# Minibinder design review: a *Dendrobium chrysotoxum* LRR protein

The target is the R13L1/DRL21-like LRR repeat region domain-containing protein from *Dendrobium chrysotoxum*.

Target sequence: MHGIGKLKSLQGLDGFYVMNEIGYKIGELEHMNDLRQLRIKLLENVKDAEEACSAKIYQKRNLMDLSLEWNDIYISNWGPMVEHPSIPETLLNICDPYLDEKVLDNLQPHNSLKQLRIYSFMGARSAIWMNNMNSISNLECIRLEGCLEWQTLPPFGQLPFLKYLLPRDMPKAKLLDNKFHGNGKGCLFPSLKVN

Starting binder sequence: PPDWSGLPEEEKLRALREEAEELAEEYARRLAEQGKMTYDSGVDYILRLAEFIINNGQRKGLSPEEMAEIIEEEVERLLE

In silico complex, binder last:
Amino acid sequence: MHGIGKLKSLQGLDGFYVMNEIGYKIGELEHMNDLRQLRIKLLENVKDAEEACSAKIYQKRNLMDLSLEWNDIYISNWGPMVEHPSIPETLLNICDPYLDEKVLDNLQPHNSLKQLRIYSFMGARSAIWMNNMNSISNLECIRLEGCLEWQTLPPFGQLPFLKYLLPRDMPKAKLLDNKFHGNGKGCLFPSLKVN
Amino acid sequence: PPDWSGLPEEEKLRALREEAEELAEEYARRLAEQGKMTYDSGVDYILRLAEFIINNGQRKGLSPEEMAEIIEEEVERLLE
């Protein structure tokens, strides 16, 4: 939808598609501060860190459910015969993992957030704010899917209210330690990596 | 690659997406014949692969011709 940022009182947005056209850039979100639910798609089209920052995601004090999605495709099986999903070198060369990392760094949510989904992120490191447990202390559910290059997960086991951590198709992620059982309830990680 | 000389960039991108649809139909049939994927899964996978290449290739400044070559190479690799 062109110019959706004019709907400043909108509380749910289940698909903001980022494009490089006026009215479709991520900055359209700047003044949509009543959002309770937000799904942002095609984050590969965000040009740089400054553009990501212009969305002012941190200012959305009522935001409880955030989905951050690169690439409108689930790519865990880049070849139907591959037992361990990995990104082919040819395709990795056209991604920009460093840009993905900078964009994610600049999409820090407000501490109100309870549910976070990150889909098809191609960076290798976590965002700075994800390693600060005070910044995300109210998270109850974290879903990470198809983040094929992500290596070191934040210490999510320290989050006091976390009930579910649901990784899928994260072949390079380190095995989680035993401290992940936050409130005495947690989701067992499927095996992410063979040592 | 197809002869797109003389076409505006926007028309080249449209032609590229049309080529991706043709490749998806042809190669999904061949993948299904080999028992590697169902036809419908093959079409869906190849179209999503093509869109991944187009979106990231445009960000990297690749030409539509370069993106077409990458799409063809990756789709052919599925039969190997």

All structures and effects on binding described here are computed predictions, and none has been tested experimentally.

## Glu74→Gly

Glu74→Gly improves predicted affinity for the target. On binder helix 3, the glutamate hydrogen-bonds to target Thr90 and rests against Leu91, whereas glycine keeps no steady contact. The binder shifts, bringing its Leu31 and Lys36 onto target Trp78 while giving up contacts with target Ile94 and Leu99. Removing the side chain may let the helices settle more favorably. This candidate becomes the current lead.

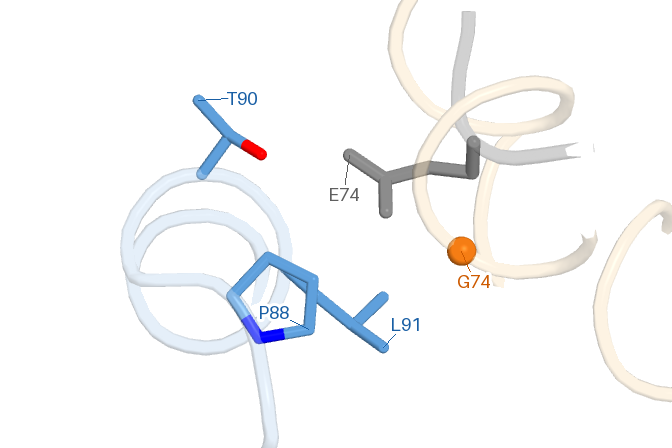
Binder Glu74→Gly, with the old side chain in gray, the new residue in orange, and target Pro88, Thr90 and Leu91 in blue. Throughout, dashed lines are the polar contacts of just the one model drawn; only those that persist from model to model count as bonds in the text.

## Pro8→Ser

The binder bearing Pro8→Ser is predicted to perform like the current lead. Neither residue makes steady contact with the target from this loop position, and the edit is not kept.

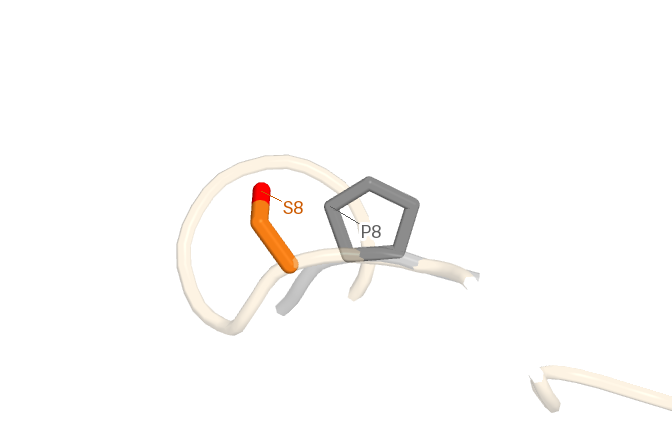
Binder Pro8→Ser, with no target residue near enough to be drawn.

## Arg48→Phe

The predicted effect of Arg48→Phe is strongly unfavorable for binding. In the current lead, this helix 2 arginine only grazes target Tyr17, Leu42, Asn71 and Asp72, yet with phenylalanine the binder cannot be placed reliably. Such light contacts do not explain so large a loss. Arginine stays.

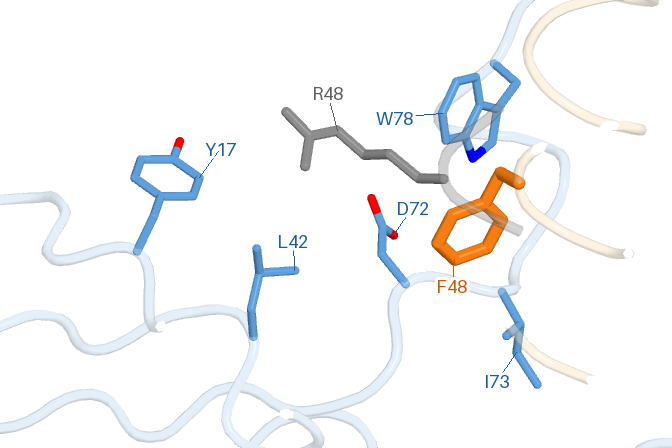
Binder Arg48→Phe with target Tyr17, Leu42, Asp72, Ile73 and Trp78.

## Glu9→Tyr/Phe52→Met/Ile53→Gly/Glu72→Ala

With Glu9→Tyr/Phe52→Met/Ile53→Gly/Glu72→Ala, affinity is expected to increase greatly. Binder positions 9 and 72 make no steady target contact before or after. On helix 2, Phe52 lies against target Glu44, Asn71, Ile73, Ile94 and Cys95, while its replacement meets Asn71, Ile87 and Leu91. Binder Ile53 leans on target Leu91, which glycine only brushes.

The binder shifts again. Its Leu31 and Lys36 leave target Trp78, and its Tyr45 gains hydrogen bonds to the backbone of target Pro85 and Ser86. A flexible methionine beside a minimal glycine may fit this hydrophobic patch better, though no single edit can be credited. All four carry forward in the new lead.

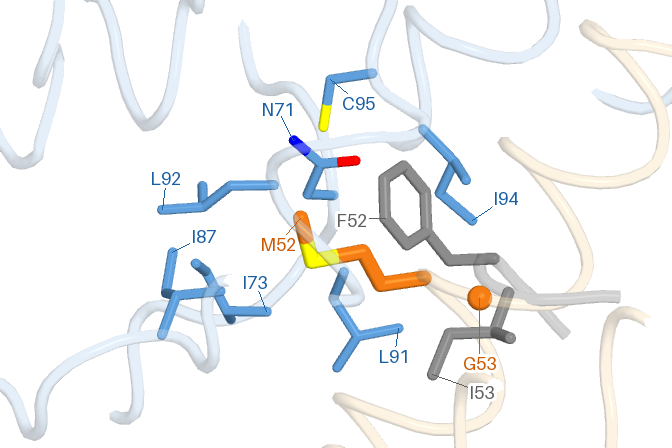
Binder Phe52→Met/Ile53→Gly among target residues including Asn71, Ile87, Leu91 and Ile94.

## Leu49→Pro

Leu49→Pro probably makes a far worse binder. The leucine sits against target Pro88 and Leu91, and the proline candidate has no dependable modeled placement. Proline likely both sacrifices that hydrophobic contact and distorts helix 2, since it cannot donate a backbone hydrogen bond. The edit is dropped.

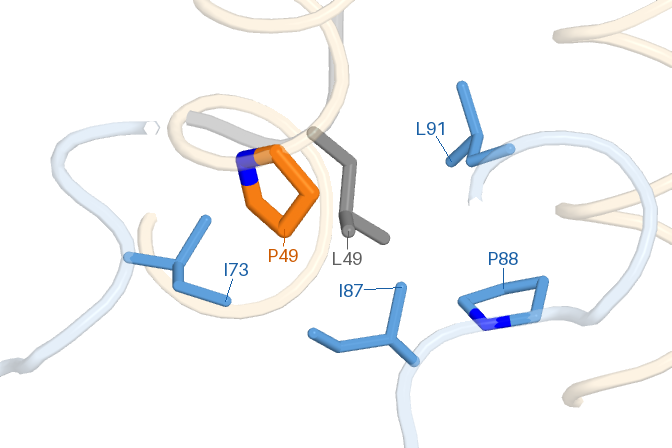
Binder Leu49→Pro laid onto the earlier pose, with target Ile73, Ile87, Pro88 and Leu91.

## Arg77→Tyr

The computed affinity with Arg77→Tyr roughly equals that of the current lead. The helix 3 arginine only skims target Glu89 and Thr90, and tyrosine holds no steady contact. Elsewhere, binder Arg59 loses contacts, including its salt bridge to target Asp100, and gains a hydrogen bond to the backbone of target Ile94. The current lead stands.

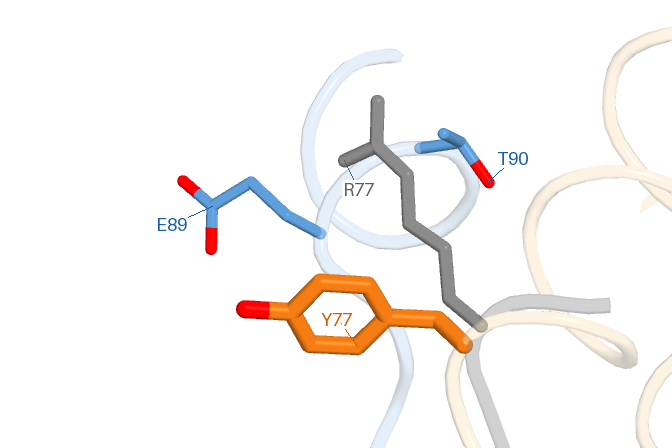
Binder Arg77→Tyr beside target Glu89 and Thr90.

## Tyr45→Arg

Tyr45→Arg sharply weakens predicted affinity. From helix 2, the tyrosine nestles against target Ile75, Trp78 and Pro85 and hydrogen-bonds to the backbone of Pro85 and Ser86. With arginine, no reliable complex emerges. Arginine can donate hydrogen bonds, but its charged, flexible chain is probably a poor substitute for a ring among these nonpolar groups. Tyrosine is retained.

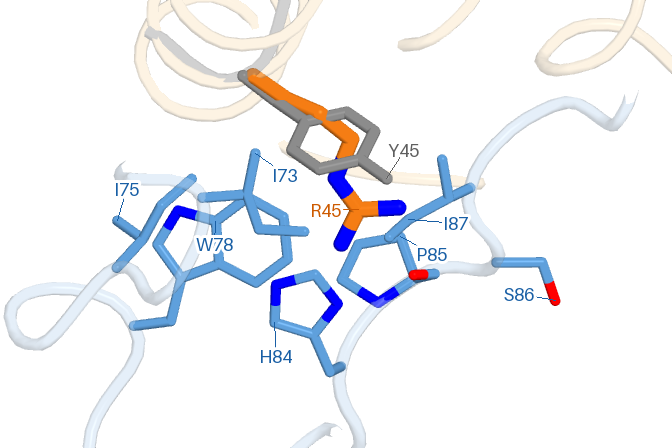
Binder Tyr45→Arg laid onto the earlier pose, with target residues including Ile75, Trp78, Pro85 and Ser86.

## Arg59→Gln

The binder bearing Arg59→Gln performs about like the current lead in the predictions. This helix 2 arginine hydrogen-bonds to the backbone of target Glu44, contacts Asp96 and Leu99, and forms a salt bridge with Asp100. Glutamine makes only hydrogen bonds, to the backbone of target Glu44 and Val46. A neutral donor apparently suffices, but the edit is not adopted.

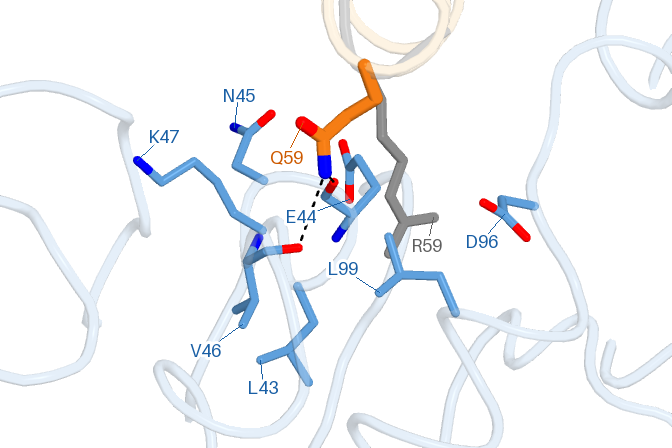
Binder Arg59→Gln with target residues including Glu44, Val46, Asp96 and Leu99.

## Arg48→Val/Leu62→Phe/Ile70→Leu/Arg77→Leu

The modeled effect of Arg48→Val/Leu62→Phe/Ile70→Leu/Arg77→Leu is highly unfavorable for binding. In the current lead, Arg48 now forms a salt bridge with target Asp72, and binder Ile70 on helix 3 covers target Thr90, Leu91 and Ile94. Binder Leu62 and Arg77 hardly reach the target. The candidate cannot be positioned with confidence and is set aside. Positions 48 and 70 are the likelier causes, but their shares cannot be separated here.

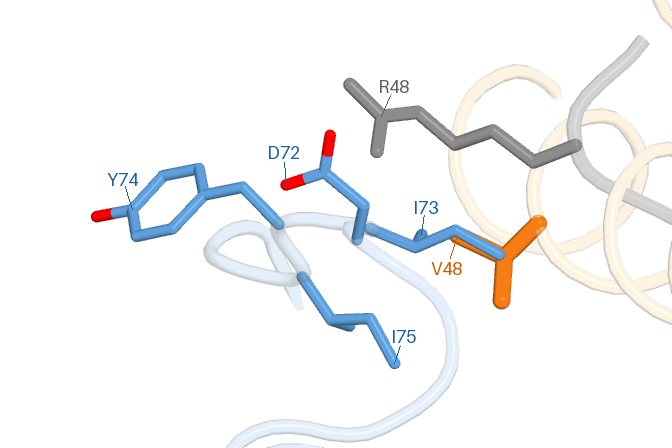
Binder Arg48→Val, from the combined candidate, with target Asp72, Ile73, Tyr74 and Ile75.

## Arg59→Glu

With Arg59→Glu, affinity is expected to fall steeply. The arginine's contacts around target Glu44, Asp96 and Asp100 disappear, and the binder adopts a different pose in which glutamate just grazes target Met81 and Pro88. Unlike glutamine, glutamate cannot donate a side-chain hydrogen bond, and the acidic patch probably repels it. Arginine remains.

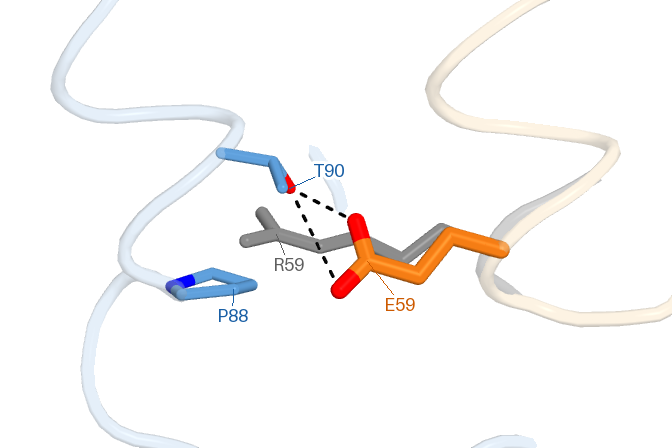
Binder Arg59→Glu, with the old binder laid onto the new pose near target Pro88 and Thr90.

## Asp44→Leu/Met52→Tyr/Asn56→Tyr/Lys60→Ser

Asp44→Leu/Met52→Tyr/Asn56→Tyr/Lys60→Ser is predicted to give a much worse binder. Along helix 2, Asp44 scarcely meets target Ile75, while binder Met52 is central to the interface and Lys60 rests on target Ile94. Binder Asn56 hydrogen-bonds to target Asn71 and touches Glu44, Ile94 and Cys95. The candidate yields no trustworthy complex and is discarded. Two tyrosines may crowd the surface around target Asn71, though neither is tested alone.

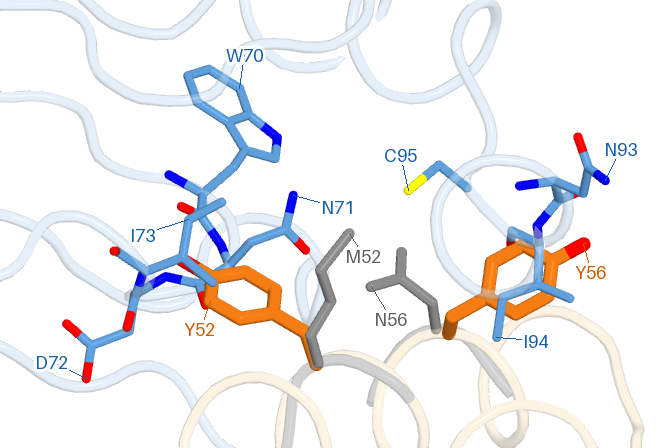
Binder Met52→Tyr/Asn56→Tyr laid onto the earlier pose, with target residues including Asn71, Ile73, Ile94 and Cys95.

## Asn55→Ala

The predicted affinity with Asn55→Ala trails that of the current lead. The helix 2 asparagine hydrogen-bonds to target Glu44 and lies against Glu44 and Asn45, whereas alanine merely touches Glu44. Binder Asn56 also loses contact with target Glu44, and binder Arg59 loses its salt bridge. Since other candidates tolerate losing that bridge, the missing hydrogen bond is the more plausible cause. Asparagine is kept.

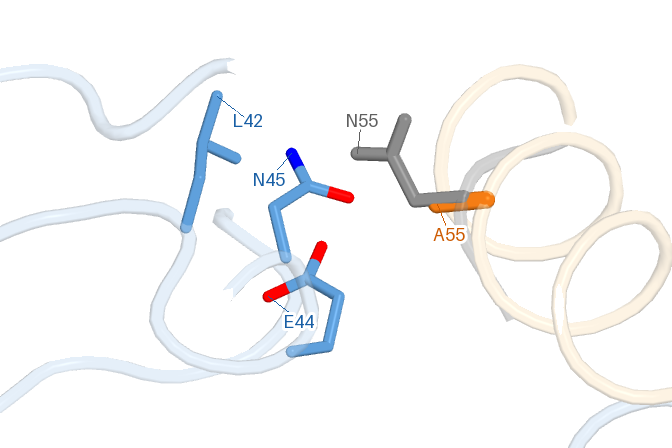
Binder Asn55→Ala beside target Leu42, Glu44 and Asn45.

## Leu49→Arg

Leu49→Arg greatly weakens computed affinity. Without the leucine against target Pro88 and Leu91, the binder's placement becomes uncertain. Arginine suits a helix, so this result and the proline result together suggest that the site needs a nonpolar side chain that fits. Leucine stays.

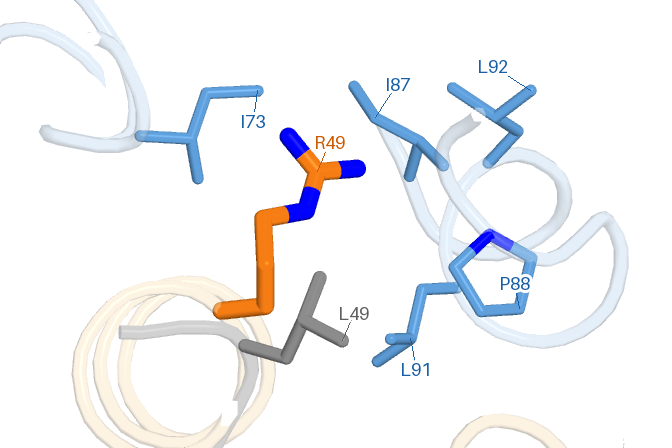
Binder Leu49→Arg laid onto the earlier pose, with target residues including Ile87, Pro88 and Leu91.

## Arg48→Val

The binder bearing only Arg48→Val is predicted to underperform the current lead. Arginine engages both the side chain and backbone of target Asp72 and lies along Ile73 and Ile75. Valine retains just Ile73, and binder Tyr45 also loses target Ile75. Length and charge both seem useful, so the edit is rejected. The loss is milder than in the combined candidate containing it, which suggests that the accompanying edits add harm there.

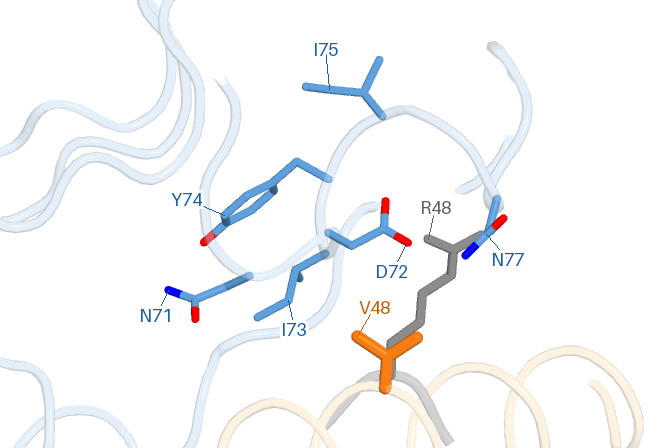
Binder Arg48→Val with target residues including Asp72, Ile73 and Ile75.

## Gly74→Leu

The computed effect of Gly74→Leu is very unfavorable for binding. In the current lead, the glycine backbone hydrogen-bonds to target Thr90, while the leucine candidate finds no convincing placement. Bulk probably blocks the close approach of helix 3, which also fits the gain from removing glutamate here. Glycine is retained.

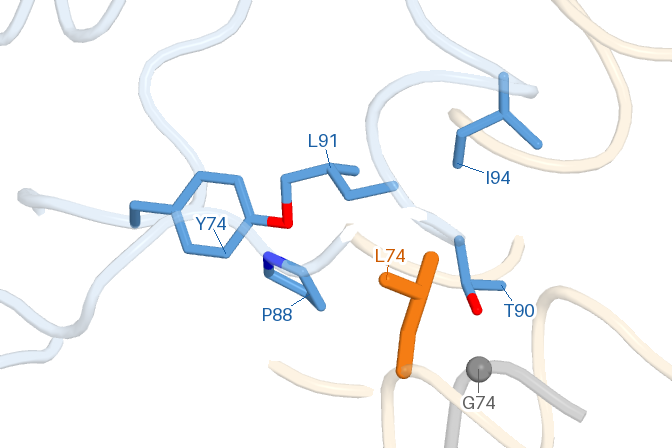
Binder Gly74→Leu with target residues including Pro88, Thr90 and Leu91.

## Arg59→Phe

With Arg59→Phe, affinity is predicted to decrease sharply. The arginine's polar links to target Glu44 and Asp100 give way to a complex too uncertain to interpret. Like glutamate, phenylalanine lacks the side-chain donor that arginine and glutamine share, which may be the deciding feature. The current lead is unchanged.

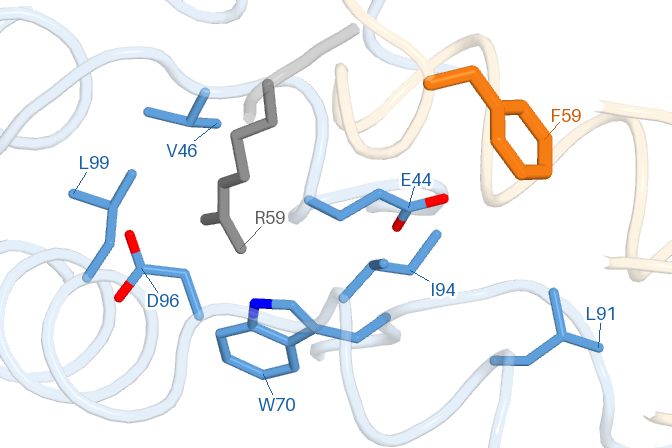
Binder Arg59→Phe laid onto the earlier pose, with target residues including Glu44, Val46, Asp96 and Leu99.

## Asp44→Lys/Tyr45→His/Arg48→Tyr/Leu78→Met

Asp44→Lys/Tyr45→His/Arg48→Tyr/Leu78→Met is expected to make a far poorer binder. Binder Asp44 is peripheral, and Leu78 on helix 3 contacts target Pro88. Binder Tyr45 and Arg48 hold the target regions around Pro85 and Asp72, respectively. The candidate has no reliable binding mode and is dropped. Other single edits at 45 and 48 are harmful, making these positions suspects, but none of these particular edits is isolated.

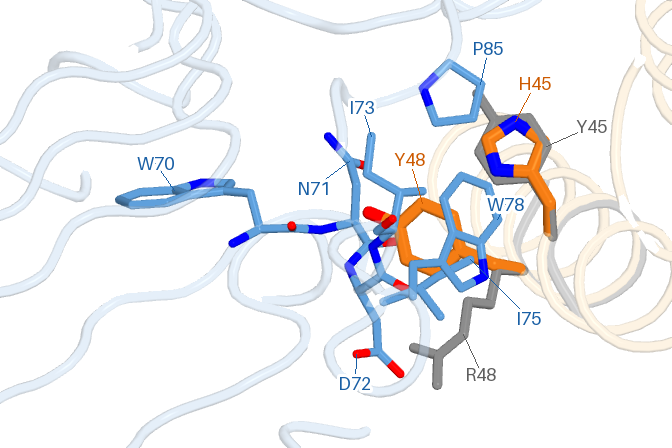
Binder Tyr45→His/Arg48→Tyr laid onto the earlier pose, with target residues including Asp72, Ile75, Trp78 and Pro85.

## Ser41→Ala

The modeled affinity with Ser41→Ala about matches that of the current lead. Both residues rest on target Trp78 from helix 2, so the hydroxyl appears dispensable. Binder Arg48 adds some contact with target Asp72 without evident benefit, and the edit is not carried forward.

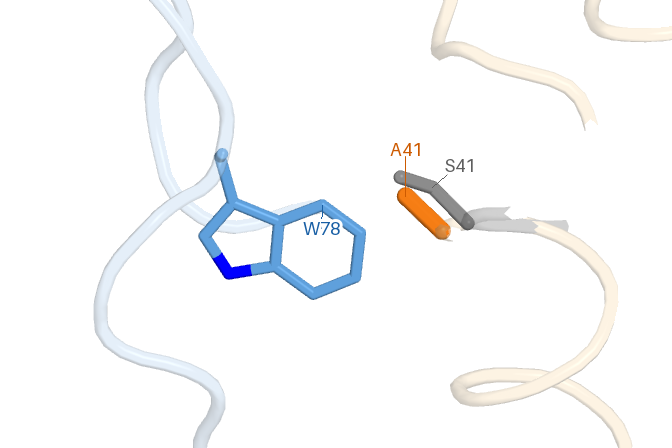
Binder Ser41→Ala beside target Trp78.

## The final design

The best design carries Glu9→Tyr/Phe52→Met/Ile53→Gly/Glu72→Ala/Glu74→Gly. It is predicted to bind far better than the starting design, and its interface is modeled with confidence.

Final binder sequence: PPDWSGLPYEEKLRALREEAEELAEEYARRLAEQGKMTYDSGVDYILRLAEMGINNGQRKGLSPEEMAEIIAEGVERLLE

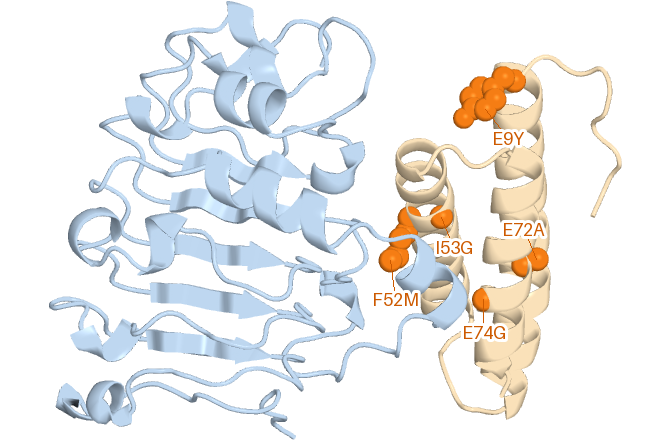
The final complex, with the target in pale blue, the binder in pale orange, and side chains that differ from the start as orange spheres.

## What this target wants from a binder

The predictions favor a hydrophobic center flanked by polar contacts. Binder Leu49, Met52, Ile70 and Leu78 cover the patch formed by target Ile87, Pro88, Leu91 and Ile94, and glycine at binder position 74 appears to let helix 3 approach target Thr90. Binder Met52 and Gly53 are supported only as part of a group of edits.

On one flank, the models favor tyrosine at binder position 45, with its ring against target Trp78 and Pro85 and hydrogen bonds to the nearby backbone. They also favor arginine at 48, reaching target Asp72. On the other flank, they favor hydrogen-bond donors facing target Glu44: asparagine at binder position 55, and arginine or glutamine at 59.

The predictions argue against proline or arginine at binder position 49, arginine at 45, valine or phenylalanine at 48, alanine at 55, glutamate or phenylalanine at 59, and bulk at 74. Binder positions 8, 41 and 77 each tolerate the single edit tried, with no predicted gain.